Biochemist: This site on phosphoglycerate mutase from Acetobacteraceae mixes aromatic rings and prolines with charged side chains and exposed backbone. How does a binder cover the greasy parts without stranding polar groups away from water?

The target sequence is: MIVLRHCESEFNRLFTATRRDPGIADPPLSAHGHTQAEGLVQALAGQTIQRIIVSPFTRTLQTAAPVARALGLRPSVHPLIRERAAFSCDVGSPPAQLALAWPELDFSGLEETWWTTGIESPENVEERARIFRAEMSASPHWRNTLVVSHWGFLIAFTAASMENGSWRRIDPTEPLPAP

The starting minibinder, of 94 residues, is: MSILELLEKMEAEAKKNPLMRQYILQDVQVAKRRLEAYEKAKAEGSPAEREALVKFVKAMDWLEQLVEYNLEKATDEFLKLFDSLIEKYKKEFL

Computed backbone of the complex, before any changes:
Amino acid sequence: MIVLRHCESEFNRLFTATRRDPGIADPPLSAHGHTQAEGLVQALAGQTIQRIIVSPFTRTLQTAAPVARALGLRPSVHPLIRERAAFSCDVGSPPAQLALAWPELDFSGLEETWWTTGIESPENVEERARIFRAEMSASPHWRNTLVVSHWGFLIAFTAASMENGSWRRIDPTEPLPAP
Amino acid sequence: MSILELLEKMEAEAKKNPLMRQYILQDVQVAKRRLEAYEKAKAEGSPAEREALVKFVKAMDWLEQLVEYNLEKATDEFLKLFDSLIEKYKKEFL
């Protein structure tokens, strides 16, 4: 499977400038983040992608949109791959609001507050990653799946820190590498 | 000072301040517990050593980001210990 950390968000941009939590719930991509997302169309062109799984955060939806459009794929929304709740950006949007902004996507399986409230423990993130790894390992289509997720979740899932807009191939059936 | 001793001092410092207790302390405690588990597995030659190391490295990545995003909530003493921790961690594990 391919794992992708969302492109630069307004939270990332403002935090880099001020070194403080800017207080923005469910931030969109920055202008640079949108440029990164468009660039993924060509960057992933050599990869066979038949399924896209996205976190319900606006920044992951926007990251996936250019690739999904180019491939004629409809992303499926999955709450397990949401970010570790730690900052303002980890407060999500209600499903009704997401459905208004993304009428082609299905949010009907989401609870009203699908994000974790407060600061999420590392163990909870790792449990979500364990469950998602089991789902992917059992899927006959995992090789051709693009997963669009977040820094903290992808540390739990891959044992590696990933940059905004970066991606890598992983095998969900293999143990995590040691450093 | 060892990485474990630095984490112990950071834990004690974080317990003194309500903001550090709310935003930082949990990740310090997780990193400390995982280092202890790794060191025990290594000393015993346990087959769990590799998994324990991976869990410790994940905890350190989370702790580093959490502290950097909450600098204004941390005491100067805590941040001095944190800088020493990261320097030593990078030398020994990376």
């Amino acid at each position: 499977m391919i794992v992708l950390r969302h492109c630069e968000s307004e939270f990332n941009r403002l935090f880099t400038a001020t070194r403080r939590d800017p207080g923005i719930a469910d931030p969109p991509l920055s202008a640079h983040g949108h440029t990164q997302a468009e660039g993924l169309v060509q960057a992933l062109a050599g990869q066979t992608i038949q399924r896209i799984i996205v976190s319900p955060f606006t920044r992951t939806l926007q990251t996936a949109a250019p690739v999904a459009r180019a491939l004629g794929l409809r992303p499926s929304v999955h709450p397990l791959i949401r970010e570790r709740a730690a900052f303002s950006c980890d407060v999500g949007s209600p499903p009704a609001q997401l459905a208004l902004a993304w009428p082609e996507l299905d949010f009907s399986g989401l609870e009203e507050t699908w994000w974790t409230t407060g600061i999420e423990s590392p163990e909870n993130v790792e449990e979500r990653a364990r469950i998602f790894r089991a789902e992917m390992s059992a899927s006959p289509h995992w090789r051709n799946t693009l997963v669009v997720s977040h820094w903290g979740f992808l540390i739990a899932f891959t044992a590696a820190s990933m940059e905004n807009g970066s991606w890598r191939r992983i095998d969900p059936t293999e143990p995590l590498p040691a450093p | 000072m060892s990485i474990l001793e630095l984490l112990e001092k950071m834990e004690a410092e974080a317990k003194k301040n309500p903001l550090m207790r709310q935003y930082i302390l949990q990740d310090v405690q997780v990193a400390k517990r995982r280092l202890e588990a790794y060191e025990k597995a290594k000393a015993e030659g346990s087959p769990a050593e590799r998994e324990a190391l991976v869990k410790f490295v994940k905890a350190m990545d989370w702790l580093e980001q959490l502290v950097e995003y909450n600098l204004e909530k941390a005491t100067d003493e805590f941040l001095k210990l944190f800088d020493s921790l990261i320097e030593k961690y990078k030398k020994e594990f990376l």

Structural biologist: It uses two helices. Its second helix forms salt bridges with target Arg84, Glu123 and Glu126, while its third stretches from the target's C-terminal tail past Trp151 to Phe15 and Phe87. Every structure and binding outcome we discuss is a computational prediction, not a measurement.

Biochemist: What would you expect changing binder valine 30 to methionine to do to binding?

Structural biologist: Probably weaken it, so the starting design remains our baseline. Either side chain rests on target Pro122 from the second helix, but in the mutant, binder Trp62 shifts its contacts and loses a hydrogen bond to the backbone of target Gly152. The extra length may disturb the neighbouring fit.

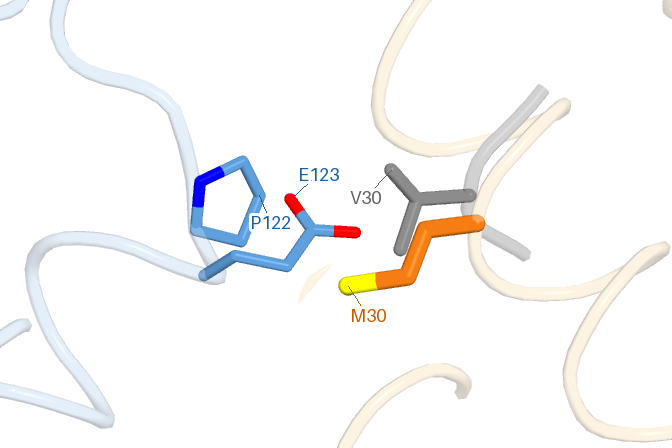
Binder valine 30 (gray) to methionine (orange), with target Pro122 and Glu123 in blue. Here and below, any dashes link polar atoms that lie close in one sampled model; the description keeps to bonds found in a majority of the models.

Biochemist: Does glutamine 26 to serine improve recognition of the target?

Structural biologist: No, predicted recognition worsens. Gln26 lies against target Ser121 and Pro122. Serine may be too short to reach them, but the mutant cannot be placed reliably, so that is conjecture.

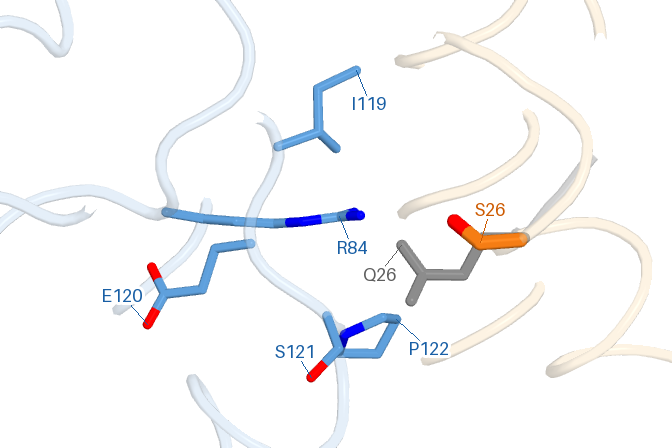
Glutamine 26 to serine, with target Arg84, Ser121 and Pro122.

Biochemist: Is the leucine 66 to methionine mutant a weaker or stronger partner?

Structural biologist: Much stronger, the predictions suggest, and it becomes the baseline. On the third helix, Leu66 only grazes target Ala86 and Phe87. Methionine settles against Arg84 and Ala86, and binder Gln65 gains contact with target Phe87. A flexible, unbranched chain probably reaches a surface that forked leucine cannot.

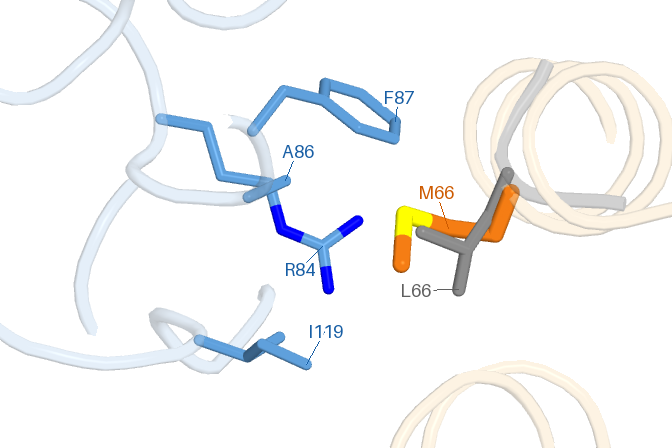
Leucine 66 to methionine, with target Arg84, Ala86 and Phe87.

Biochemist: Does valine 54 to methionine weaken or strengthen binding?

Structural biologist: It weakens predicted binding. Val54, on the third helix, meets Leu176 and Ala178 in the target's tail. Methionine keeps Leu176 and trades Ala178 for Ala159 and Pro179, while the baseline's salt bridge from binder Lys58 to target Glu126 disappears. Reaching farther need not mean fitting better.

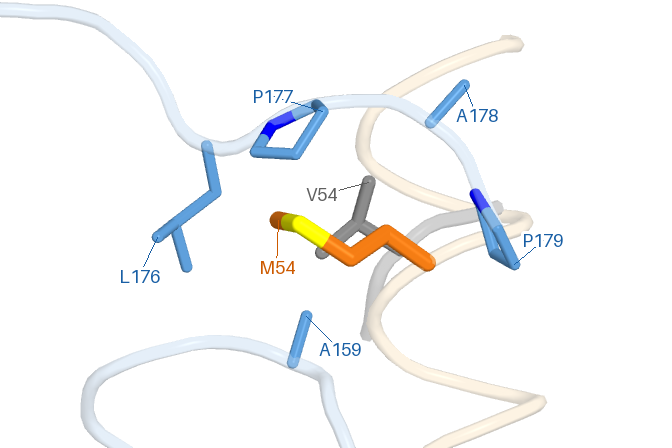
Valine 54 to methionine, with target Ala159, Leu176, Ala178 and Pro179.

Biochemist: What would you anticipate from arginine 50 to valine?

Structural biologist: A decline in modelled binding. Arg50, early in the third helix, hydrogen-bonds to the backbone of target Leu176 and lies along Pro177 and Ala178. Valine retains only Ala178, presumably lacking both the reach and the polar tip to hold the tail.

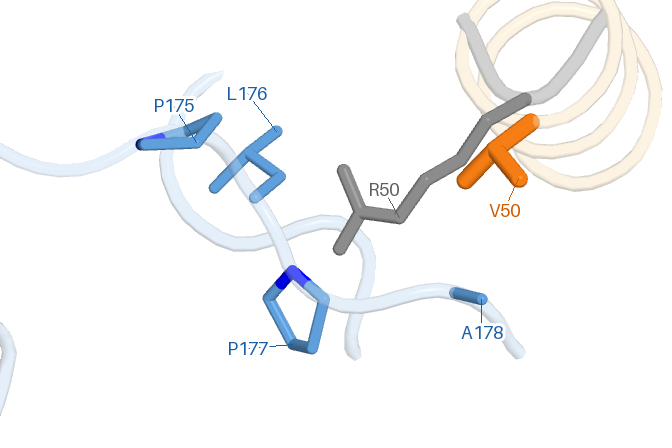
Arginine 50 to valine, with target Leu176, Pro177 and Ala178.

Biochemist: If we change valine 54 to leucine, should the binder improve?

Structural biologist: No, expect a decline. Leucine keeps target Leu176 and Ala178 and adds Pro179, but binder Lys58 again loses its salt bridge. Like methionine, leucine extends farther than valine and may alter how the helix sits.

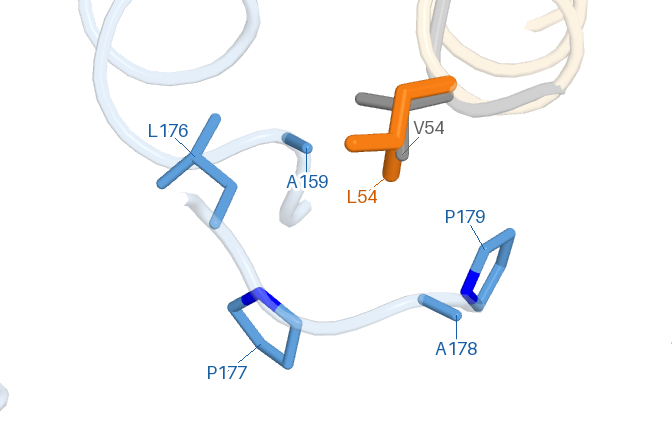
Valine 54 to leucine, with target Leu176, Ala178 and Pro179.

Biochemist: What should glutamine 65 to leucine do to binding, if anything?

Structural biologist: It is expected to weaken it greatly. Gln65 touches target Phe87 and Trp151, whereas leucine keeps only Trp151. Farther along the helix, binder Arg50 and Val54 both lose their hold on target Leu176. Aromatic neighbours evidently do not guarantee that a hydrophobic substitution fits.

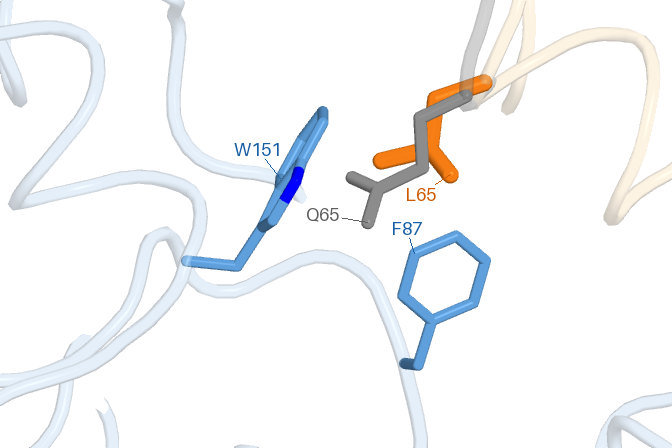
Glutamine 65 to leucine, with target Phe87 and Trp151.

Biochemist: Does tryptophan 62 to tyrosine confer better recognition?

Structural biologist: Yes, computed recognition improves, and Tyr62 joins Met66 in the baseline. At the centre of the interface, both rings contact target Pro122, Trp151 and Ile155 and hydrogen-bond to the Gly152 backbone. Tyrosine exchanges packing against Glu126 and Ala156 for Arg84 and Gly152. The smaller ring may seat more comfortably, and the gain comes despite the loss of binder Lys58's salt bridge.

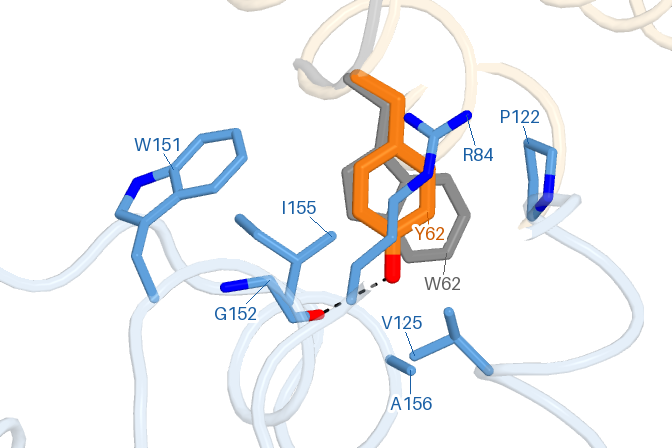
Tryptophan 62 to tyrosine, with target Arg84, Pro122, Trp151, Gly152 and Ile155.

Biochemist: Does glutamate 72 to aspartate make a weaker or stronger partner?

Structural biologist: Apparently neither, by prediction, so the baseline stands. Glu72, late in the third helix, leans on target Arg20, which the shorter aspartate hardly reaches. Elsewhere, binder Arg34 gains a salt bridge to target Glu123 and binder Gln26 leaves target Pro122, changes that may offset each other.

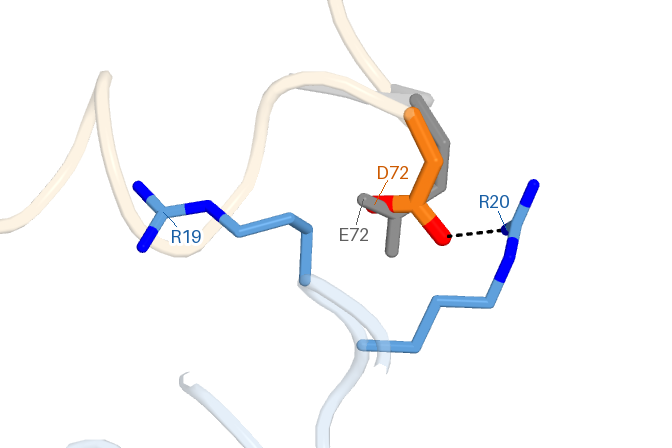
Glutamate 72 to aspartate, with target Arg19 and Arg20.

Biochemist: Is binding weakened or strengthened by glutamine 65 to arginine?

Structural biologist: Neither; predicted binding is steady, and we keep glutamine. Arginine retains target Trp151, loses Phe87 and brings its positive charge near target Arg5. Since leucine also loses Phe87, that loss alone cannot explain leucine's large decline. A long side chain with a polar end may be what matters.

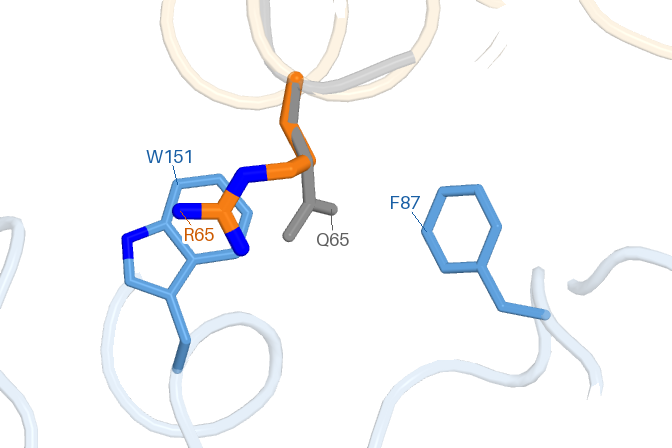
Glutamine 65 to arginine, with target Phe87 and Trp151.

Biochemist: What outcome do you anticipate for tyrosine 69 to lysine?

Structural biologist: A decline in computed binding. Tyr69, on the third helix, nestles against target Phe11, Phe15 and Phe87. Lysine loses Phe11, and binder Gln65 slips off target Phe87. A slender, charged chain is probably a poor replacement for a ring against this aromatic cluster.

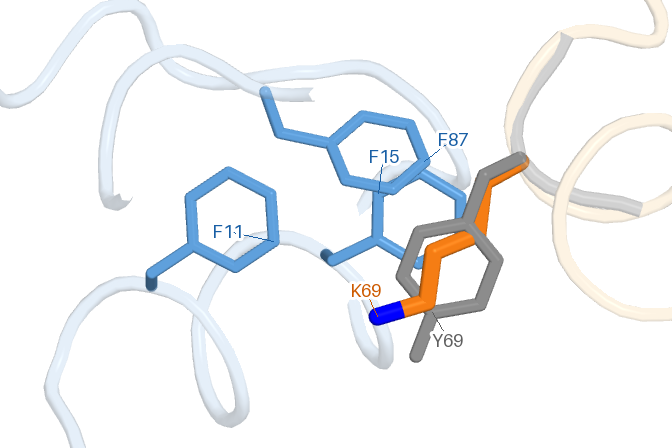
Tyrosine 69 to lysine, with target Phe11, Phe15 and Phe87.

Biochemist: Should we expect an improvement from glutamine 22 to glutamate?

Structural biologist: No, expect no meaningful change. Either residue merely brushes target Ile119 from the second helix, so the new charge seems to have little to act on. Gln22 stays.

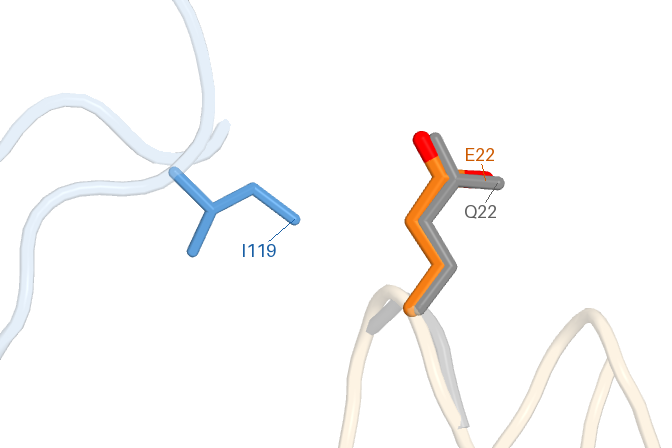
Glutamine 22 to glutamate, with target Ile119.

Biochemist: How would you expect lysine 58 to arginine to affect binding strength?

Structural biologist: Probably very little, so the baseline is unchanged. Lys58 lies against target Ile155, Ala156 and Ala159 and hydrogen-bonds to the Ala156 backbone. Arginine forms a salt bridge with target Glu126 but gives up that hydrogen bond and Ala159, which looks like an even trade.

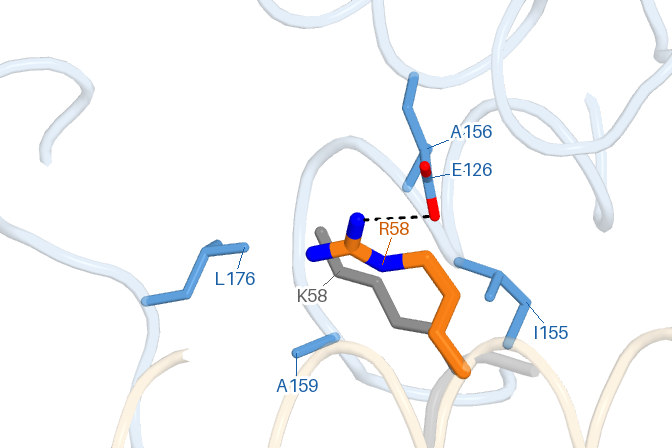
Lysine 58 to arginine, with target Glu126, Ile155, Ala156 and Ala159.

Biochemist: Does aspartate 27 to phenylalanine improve recognition?

Structural biologist: No; predicted recognition is about the same, and Asp27 stays. Its salt bridge from the second helix to target Arg84 gives way to a ring lying against Arg84, Ile119 and Pro122. Other contacts shuffle too, with binder Tyr62 and Arg34 gaining and Gln26 and Met66 losing. The new packing may compensate for the missing charge pair.

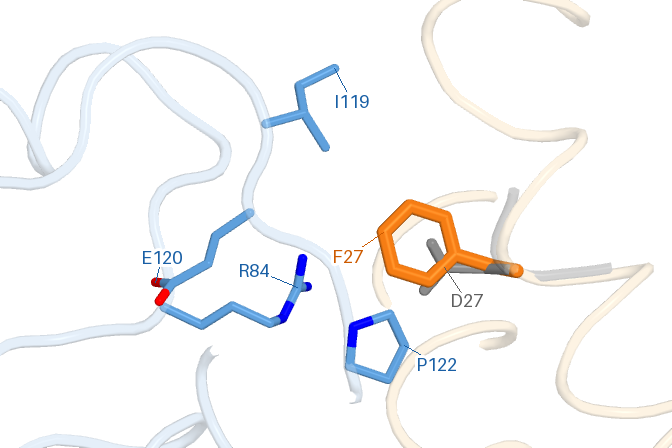
Aspartate 27 to phenylalanine, with target Arg84, Ile119 and Pro122.

Biochemist: Is the aspartate 27 to glutamine mutant a weaker or stronger partner?

Structural biologist: Far weaker, it appears from the predictions. No dependable arrangement emerges, so its contacts are unknown. Glutamine plausibly forfeits the charge pairing with target Arg84 without supplying phenylalanine's broad packing surface.

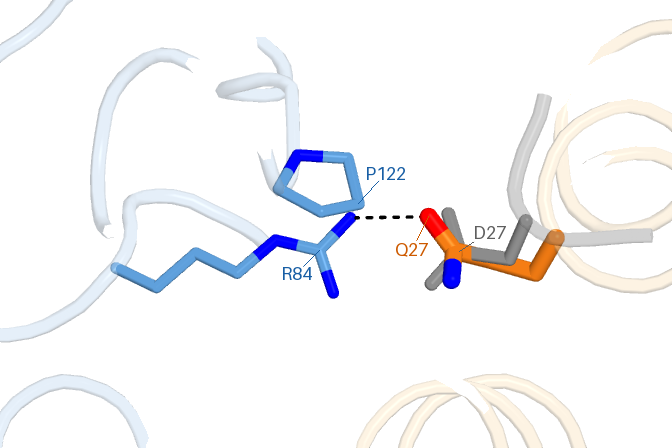
Aspartate 27 to glutamine, with target Arg84 and Pro122.

Biochemist: Does lysine 58 to glutamine weaken or strengthen binding?

Structural biologist: It strengthens modelled binding, and Gln58 enters the baseline. Glutamine gives up packing against target Ala156 and Ala159, but stays against Ile155 and hydrogen-bonds to the backbones of both Ile155 and Ala156, where lysine bonds only to Ala156. A neutral amide may satisfy that backbone at a lower cost in shedding water than lysine or arginine.

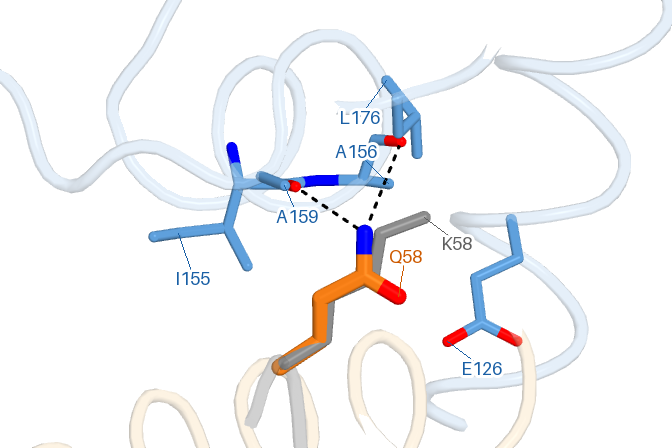
Lysine 58 to glutamine, with target Ile155, Ala156 and Ala159.

Biochemist: What would you anticipate for valine 54 to isoleucine?

Structural biologist: Essentially no change in predicted binding, so valine remains. Isoleucine preserves target Leu176 and Ala178 and adds Pro177. It branches at the beta carbon as valine does, which may explain why it is tolerated while leucine and methionine fare worse, although those mutants have an earlier baseline.

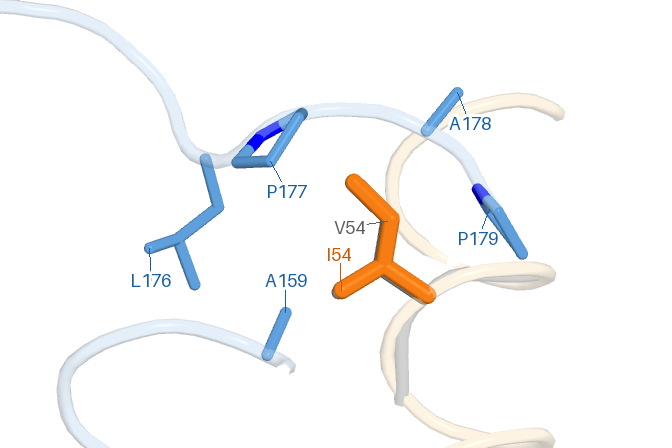
Valine 54 to isoleucine, with target Leu176, Pro177 and Ala178.

Biochemist: If we introduce glutamate 72 to glutamine, should the binder improve?

Structural biologist: No, expect much the same, and the baseline keeps glutamate. Glutamine still rests on target Arg20 and adds a hydrogen bond to the Arg19 backbone. Taken with aspartate, this suggests that neither charge nor exact length is critical here.

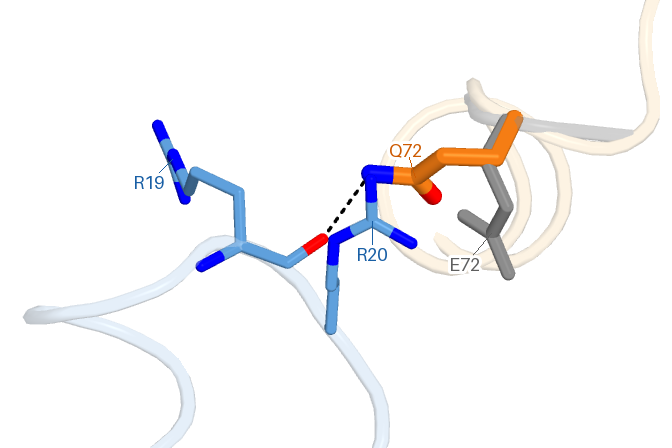
Glutamate 72 to glutamine, with target Arg19 and Arg20.

Biochemist: Which design ranks highest overall?

Structural biologist: The one combining leucine 66 to methionine, tryptophan 62 to tyrosine and lysine 58 to glutamine. It is predicted to be far better than the start, with a confidently modelled interface.

Its sequence is: MSILELLEKMEAEAKKNPLMRQYILQDVQVAKRRLEAYEKAKAEGSPAEREALVKFVQAMDYLEQMVEYNLEKATDEFLKLFDSLIEKYKKEFL

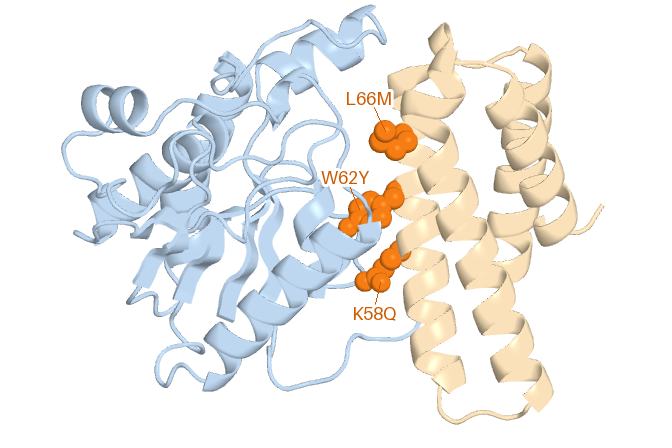
The final complex, with the target pale blue, the binder pale orange, and binder Gln58, Tyr62 and Met66 as orange spheres.

Biochemist: So what does this target want from a binder?

Structural biologist: Along the binder's third helix, the predictions favor a neutral amide at 58 for the backbone of target Ile155 and Ala156, tyrosine at 62 beside Trp151 and Gly152, flexible methionine at 66 against Arg84 and Ala86, and an aromatic ring at 69 for the phenylalanine cluster. They also favor a long polar residue at 65, with arginine at 50 and a beta-branched residue at 54 holding the target's tail. On the second helix, they favor glutamine at 26, compact valine at 30, and either aspartate or phenylalanine at 27 facing target Arg84.

Binder positions 22 and 72 appear to tolerate conservative substitutions. The predictions argue most strongly against leucine at 65 and glutamine at 27, and also against shortening 26 or 50, methionine at 30, methionine or leucine at 54, and lysine at 69.